Substitutions in an antibody Fv against ribosomal protein bS6

The target was the bacterial small ribosomal subunit protein bS6: MAKRYYETTRHYESVFVLKPTLTEEEVQRRLQEIRETIQKKGGQILQEEDWGIKKLAYPIKNFQHGRYFIFRITSSNPELPNHLDFYYKISDDIIRWLNFQVKVKEGKNA

The starting Fv, with VH and VL each numbered sequentially, was: VH: EVQLVQSGAEVKKPGASVKVSCKASGYTFTDYQIHWVRQAPGQGLEWIGYIAPKSGITTYRRKFQGRVTMTADTSTSTVYMELSSLRSEDTAVYYCARFGYDYDGKLDAYWGQGTLVTVSS VL: DVQVTQSPSSLSASVGDRVTITCRSSQSLYAFLMGDDLSWYLHKPGKAPQLLIYEADTRASGVPDRFSGSGSGTDFTLTISSLQPEDFATYYCQQDYRGIYTFGQGTKVEIK

Structure prediction before any mutation:
């Protein structure tokens, strides 16, 4: 049997901003949907960060603030960022997002 | 009226652990993160970390990573901060604090009364 | 970790003086549409810290007009236009960078 090439594992950061008017229950429900979407599309969540509500540099959809979350994700699916971009784009309560690949830092905790 | 009431002063030996409590009242406990900040004698304020009570998501300053654990009990509206492997330089007053925006976009800060932790051999 | 440096470390002043304290951060916040997340606190011995300014220039509820904040990016200033007896305290700036909060070392304002 011919040798296989190993699949490349990539690290991503997914930054998404929720409307500041969501209740904590609504926030947790949206987070769970996001986690499920990541997992379904071949991602594994390594870390979740909740930065709380932050002032936006300029208003978005008439909001002056937003609730910031950052998920650190590992995946061998190179289309994961595109799937997340689409999911966020169609989600009414997500007002801004950015998905990007990050370089792995050896021996450091993010 | 928002109140954060902390547990009483502690005296510990080096190598022990301390667990400080912070009981919140006067607001919806799960809507706001709780931060921990300390001040050693003659020193400035030092941020330790925070917890989001509903999810349990925490963020810690790097120097405390591995020694600090924050937990929340939503049934009692109480946050705990445990600091392990205590050293004499951990002697400080420890504060819990709520920093958060209300629905009109104004930020308020509420602080507990502080808990003196003394680490001496 | 981000370094946050205040200047001066201490100052002596009289009631009625204008006082200016500066805060410099070694790094700005993660740039995904965030505004400046810098706060100023007043702290007296035996008391909890008191929030004065947030978002660099917005006064917290109940804070007198003599307190004002300014600046952006990495350089920020707290100004007390006319110092009052209750204003003798230590002042701290606080910056948030990627969810990590850092206080400056403090500026002690003492009566002359």
């Amino acid at each position: 049997m011919a040798k296989r090439y190993y699949e490349t594992t990539r690290h991503y950061e997914s930054v998404f901003v929720l409307k500041p008017t969501l209740t904590e229950e609504e926030v947790q429900r949206r987070l769970q949907e996001i986690r499920e979407t990541i997992q379904k599309k071949g991602g594994q969540i390594l870390q979740e960060e909740d930065w709380g509500i932050k002032k936006l540099a300029y208003p978005i959809k008439n909001f002056q603030h937003g609730r910031y979350f950052i998920f650190r994700i590992t995946s061998s699916n190179p289309e994961l960022p595109n799937h997340l971009d689409f999911y966020y784009k169609i989600s009414d309560d997500i007002i801004r997002w950015l998905n990007f690949q990050v370089k792995v830092k050896e021996g450091k905790n993010a | 009226e928002v109140q954060l009431v902390q547990s009483g002063a502690e005296v510990k030996k080096p190598g022990a652990s301390v667990k400080v409590s912070c009981k919140a009242s006067g607001y919806t406990f799960t809507d706001y993160q709780i931060h921990w900040v300390r001040q050693a004698p003659g020193q400035g304020l030092e941020w330790i970390g925070y917890i989001a009570p509903k999810s349990g998501i925490t963020t810690y300053r790097r120097k405390f990573q591995g020694r600090v654990t924050m937990t929340a009990d939503t049934s009692t509206s109480t946050v705990y901060m445990e600091l392990s492997s205590l050293r004499s330089e951990d002697t400080a007053v420890y504060y819990c604090a709520r920093f958060g925006y209300d629905y009109d976009g104004k930020l308020d800060a509420y602080w507990g009364q502080g808990t003196l932790v003394t680490v001496s051999s | 970790d981000v370094q946050v440096t205040q200047s001066p470390s201490s100052l002596s002043a009289s009631v009625g003086d204008r006082v200016t304290i500066t805060c410099r951060s070694s790094q700005s916040l993660y740039a995904f549409l965030m505004g400046d997340d810098l706060s100023w606190y007043l702290h007296k011995p035996g008391k909890a810290p008191q929030l004065l300014i947030y978002e660099a220039d917005t006064r917290a509820s109940g804070v007198p007009d003599r307190f004002s904040g300014s600046g952006s990016g990495t350089d920020f200033t707290l100004t007390i236009s006319s110092l009052q007896p209750e204003d003798f305290a230590t002042y701290y700036c606080q910056q948030d960078y990627r969810g990590i909060y850092t206080f400056g070392q403090g500026t002690k304002v003492e009566i002359k």

All structures and outcomes described here were predicted by a model, and none was measured.

Step 1. VL L33F ranked higher than the starting Fv and became the working design. Leucine had rested against target Y58 and R96, with a backbone hydrogen bond to A57. Phenylalanine kept that bond and the R96 contact but left Y58. A flat ring may suit the arginine better, though the contacts alone did not explain the gain.

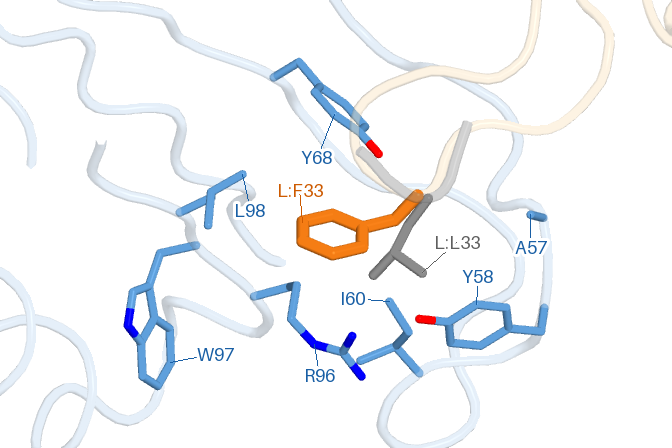
VL L33F near target A57, Y58 and R96, with the old side chain gray, the new one orange and target residues blue. Throughout, dashed lines are the polar contacts of just the one model drawn; some don't hold up in repeat predictions, and the text doesn't count them.

Step 2. With VL F33L+R98P, the modelled interface deteriorated sharply. The first substitution undid step 1 and restored the contact with target Y58. Proline in CDR-L3 still lay against target W51 but could not replace the arginine's salt bridge to E13. VL D96 gained packing against target K54, which did not compensate.

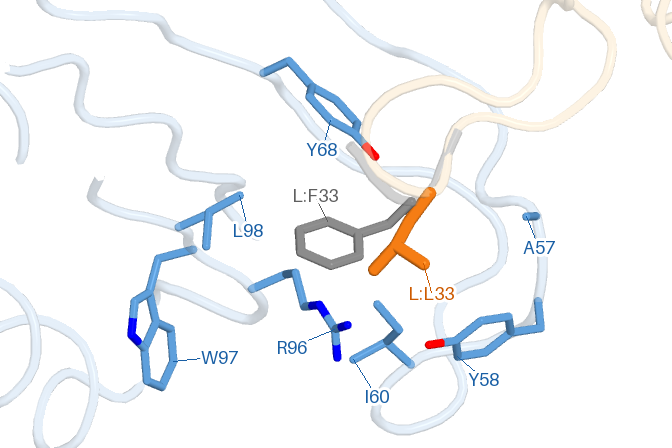
VL F33L beside target A57, Y58 and R96.

Step 3. VH Q33Y was predicted to bind more weakly. The CDR-H1 glutamine had hydrogen-bonded to both the backbone and side chain of target D50. Tyrosine bonded to the side chains of target D50 and R67 and leaned on D50 and G52, but lost the backbone bond, which perhaps mattered more than the added contacts.

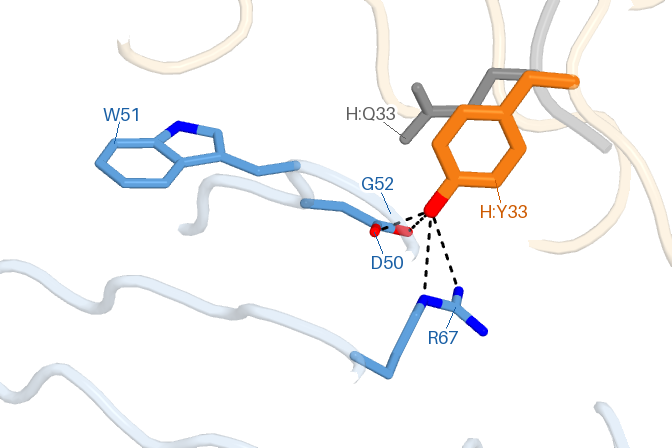
VH Q33Y with target D50, G52 and R67.

Step 4. VH Y50L + VL M34Y ranked far lower. VH Y50, in CDR-H2, had pressed against target D50 and hydrogen-bonded to its backbone, whereas leucine only grazed it. The new VL tyrosine kept methionine's contacts with target W51, K54 and Y68 and bonded to Y68 through its backbone, while VL Y30 reached target A57. The loss at D50 seemed the likelier cause, but neither substitution was tried alone.

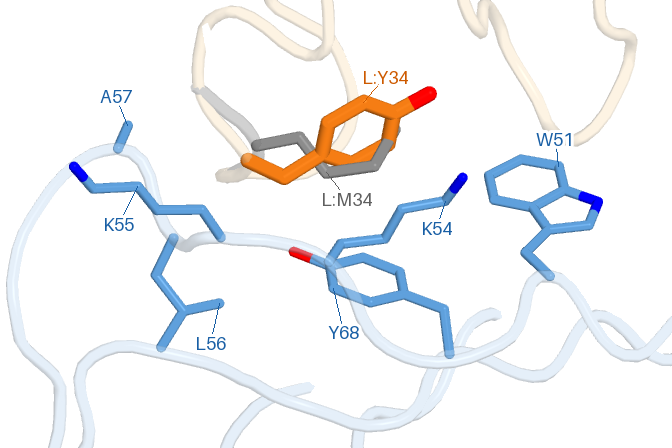
VL M34Y among target W51, K54 and Y68.

Step 5. VH T30A + VL G35Y made the Fv less likely to bind, by the model. VH position 30 hardly reached target E24 with either residue. Tyrosine in CDR-L1 preserved glycine's backbone hydrogen bond to target K55 and added packing there. No contact was lost, so the decline had no evident explanation.

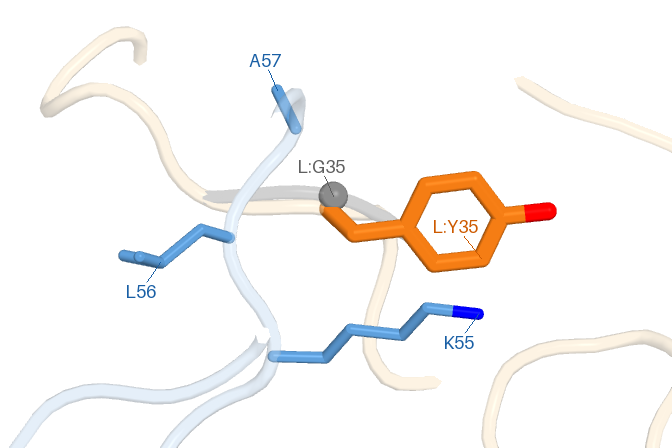
VL G35Y next to target K55, L56 and A57.

Step 6. The modelled interface deteriorated with VH K54D. The long CDR-H2 lysine had lain along target E24 and Q28, on a helix, while aspartate only brushed E24. Hydrogen bonds also disappeared from VH Q33 to the target D50 side chain and from VL E55 to target H65. A short, negative residue was probably a poor neighbour for the helix's glutamate.

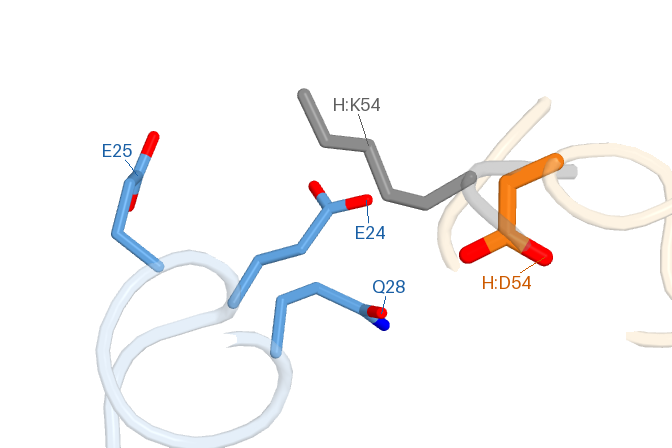
VH K54D near target E24, E25 and Q28.

Step 7. VH D31N + VL R98G was predicted to bind much more weakly. VH position 31 remained at the fringe of target E24. Glycine at VL 98 made a backbone hydrogen bond to target W51, but gave up the packing against it and the salt bridge to E13. Removing that side chain plausibly accounted for most of the drop.

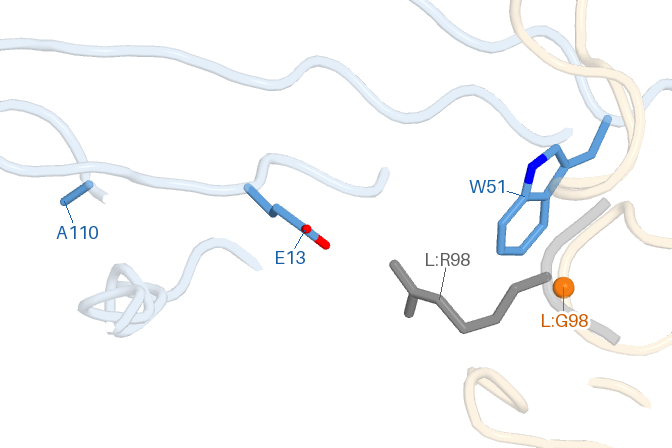
VL R98G with target E13 and W51.

Step 8. VL G35Q+R98K ranked lower. Glutamine retained the backbone bond to target K55 and added packing against it. Lysine kept the positive charge and the contact with target W51, yet formed no salt bridge to E13, perhaps because its reach is shorter than arginine's. Either substitution could have been responsible.

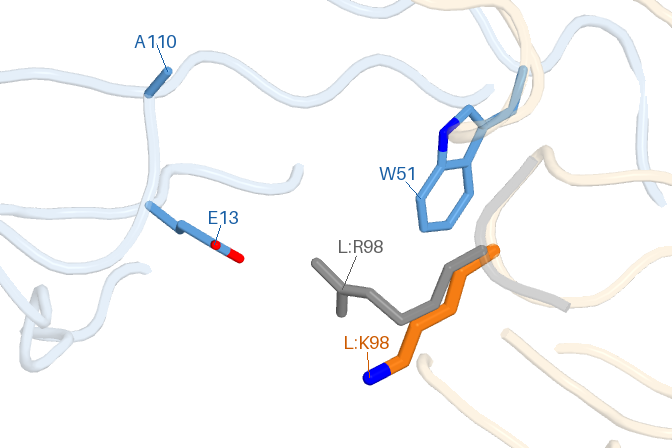
VL R98K with target E13 and W51.

Step 9. With VL G35A+A56V, the modelled interface improved, and both substitutions joined VL L33F in the working design. Alanine held the backbone bond to target K55 and now also nestled against that residue. VL position 56, in CDR-L2, had no lasting contact with the target before or after. Alanine may have steadied CDR-L1, being less flexible than glycine, but an indirect effect of valine was also possible.

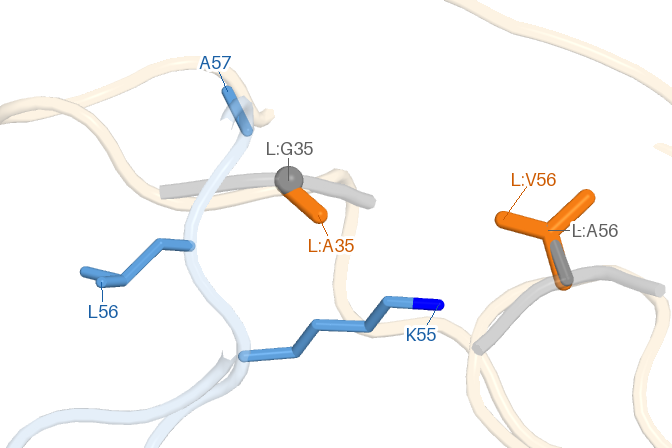
VL G35A+A56V, shown with target K55, L56 and A57.

Step 10. By the model, VH Q33N + VL M34E was far less likely to bind. The shorter asparagine kept the hydrogen bond to the target D50 backbone but lost the one to its side chain. Glutamate exchanged methionine's packing against target W51, K54 and Y68 for a backbone bond to Y68. VL Y101 also lost its hydrogen bond to target K54.

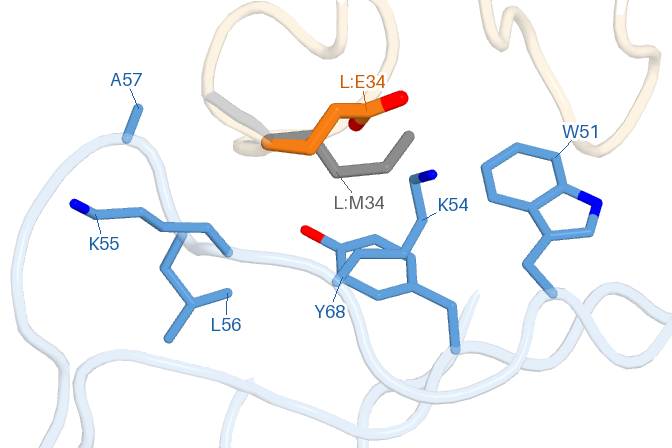
VL M34E among target W51, K54 and Y68.

Step 11. VL M34E alone ranked lower than the working design. The same packing gave way to the same backbone bond with target Y68, suggesting that this largely aromatic patch preferred a nonpolar side chain to a carboxylate. The fall was smaller than in step 10, implying that VH Q33N had carried a cost of its own there.

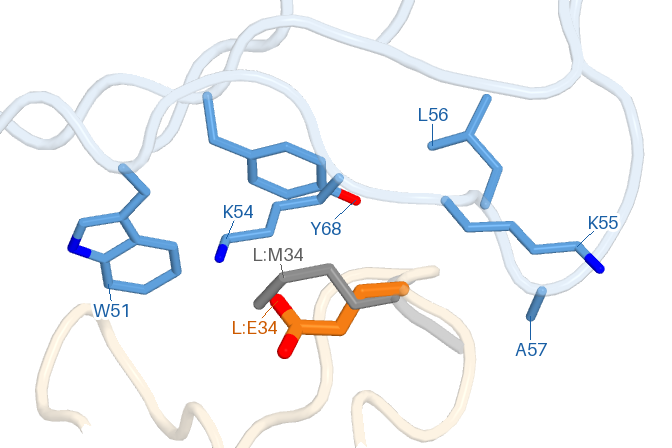
VL M34E beside target W51, K54 and Y68.

Step 12. For VH T59D + VL F33R, predicted binding was much weaker. In CDR-H2, aspartate put a negative charge near target E49, which threonine had scarcely contacted. Arginine kept the backbone bond to target A57 but replaced the ring's packing against R96 with a nearby positive charge. VL F32 lost contact with target F100, and VL Y101 its bond to target K54. Repulsion at either site or both was a likely cause.

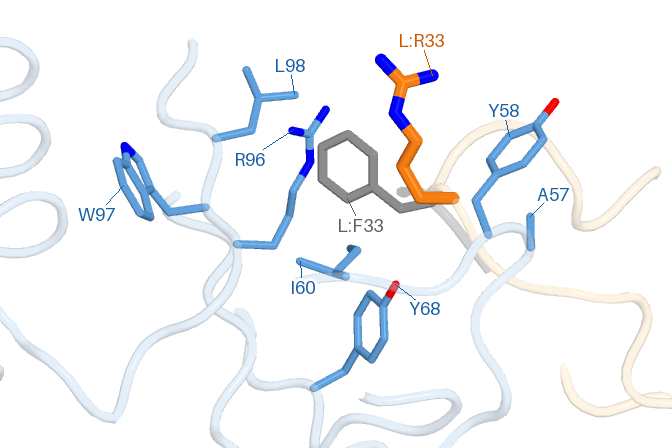
VL F33R near target A57, Y58 and R96.

Step 13. VH G105L + VL D96M was predicted to bind more tightly, and both were carried forward. The CDR-H3 glycine had only skimmed target H65, whereas leucine settled against the nonpolar P20 and I53. In CDR-L3, methionine traded aspartate's salt bridge with target K54 for packing, while VL D37 still paired with that lysine. Burying more nonpolar surface probably helped, though the credit could not be divided.

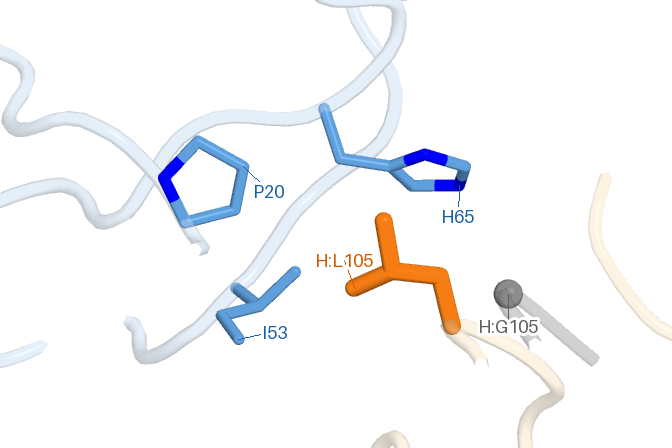
VH G105L with target P20, I53 and H65.

Step 14. VL A35Y+R98K left the ranking essentially unchanged and was not kept. Tyrosine matched alanine's backbone bond and packing at target K55, and lysine again touched target W51 without bridging to E13. Each residue had appeared in a lower-ranked pair, in steps 5 and 8. The contacts did not explain the difference, but neither bulk at VL 35 nor loss of the bridge always lowered the ranking.

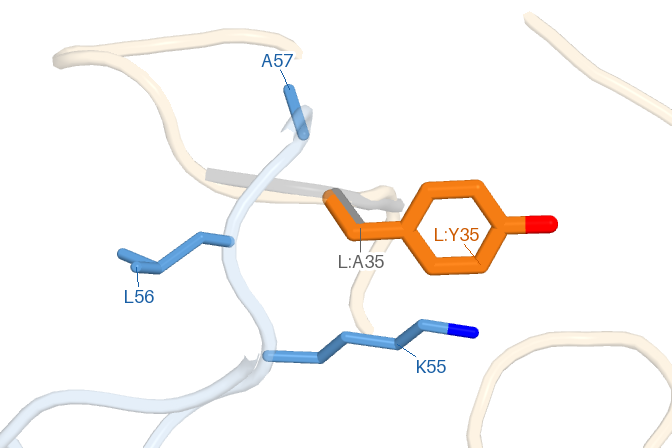
VL A35Y next to target K55, L56 and A57.

Step 15. VH Y101N + VL E55M caused the modelled interface to deteriorate. The CDR-H3 tyrosine had covered target I53 and H65, while asparagine hardly reached I53. Methionine in CDR-L2 stayed against target K55 but lost the salt bridge to it and the hydrogen bond to H65. Elsewhere, VH L105 left target P20 and I53, VH Q33 lost its bond to the target D50 side chain, and VH D31 approached the like-charged target E24. New contacts from VH A52 to target D50 and VH D102 to target H65 apparently fell short of making up for this.

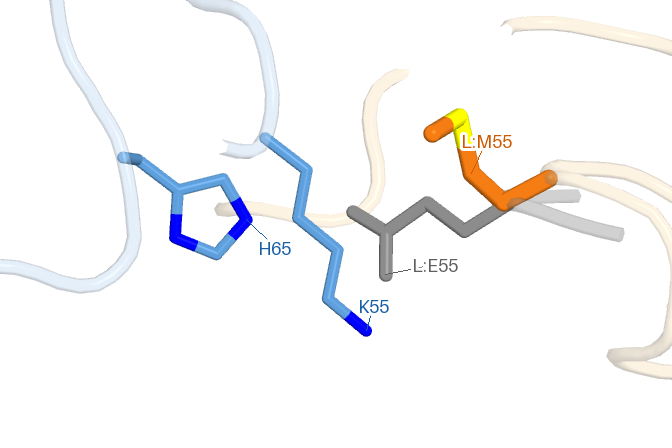
VL E55M beside target K55 and H65.

The best design was that of step 13, carrying VH G105L and VL L33F+G35A+A56V+D96M. It ranked far higher than the starting Fv, and its interface was predicted with confidence.

Its sequence was: VH: EVQLVQSGAEVKKPGASVKVSCKASGYTFTDYQIHWVRQAPGQGLEWIGYIAPKSGITTYRRKFQGRVTMTADTSTSTVYMELSSLRSEDTAVYYCARFGYDYDLKLDAYWGQGTLVTVSS VL: DVQVTQSPSSLSASVGDRVTITCRSSQSLYAFFMADDLSWYLHKPGKAPQLLIYEVDTRASGVPDRFSGSGSGTDFTLTISSLQPEDFATYYCQQMYRGIYTFGQGTKVEIK

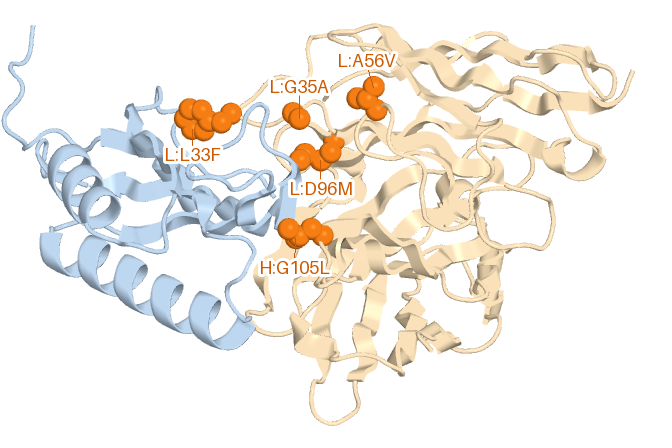
The whole final complex, with the target pale blue, the binder pale orange and side chains that differ from the start as orange spheres.

Overall, the predictions favored a binder that gripped the target from D50 to A57 with both polar and nonpolar contacts. The polar ones came from VH Q33 and Y50 at target D50, VL D37 and Y101 at target K54, the acidic VL E55 at target K55, and the CDR-L1 backbone at target K55 and A57. For packing, they favored phenylalanine at VL 33 against target R96, methionine at VL 34 against target W51 and Y68, and lysine over aspartate at VH 54, beside target E24.

On the less direct evidence of paired substitutions, they favored tyrosine at VH 101 and leucine at VH 105 around target I53, alanine at VL 35, methionine at VL 96, and a long positive side chain at VL 98, where arginine reached target E13. They disfavored placing like charges near target E49 or R96, putting an acid at VL 34, disturbing the hydrogen bonds to target D50, and shrinking the side chains that covered target W51 and I53.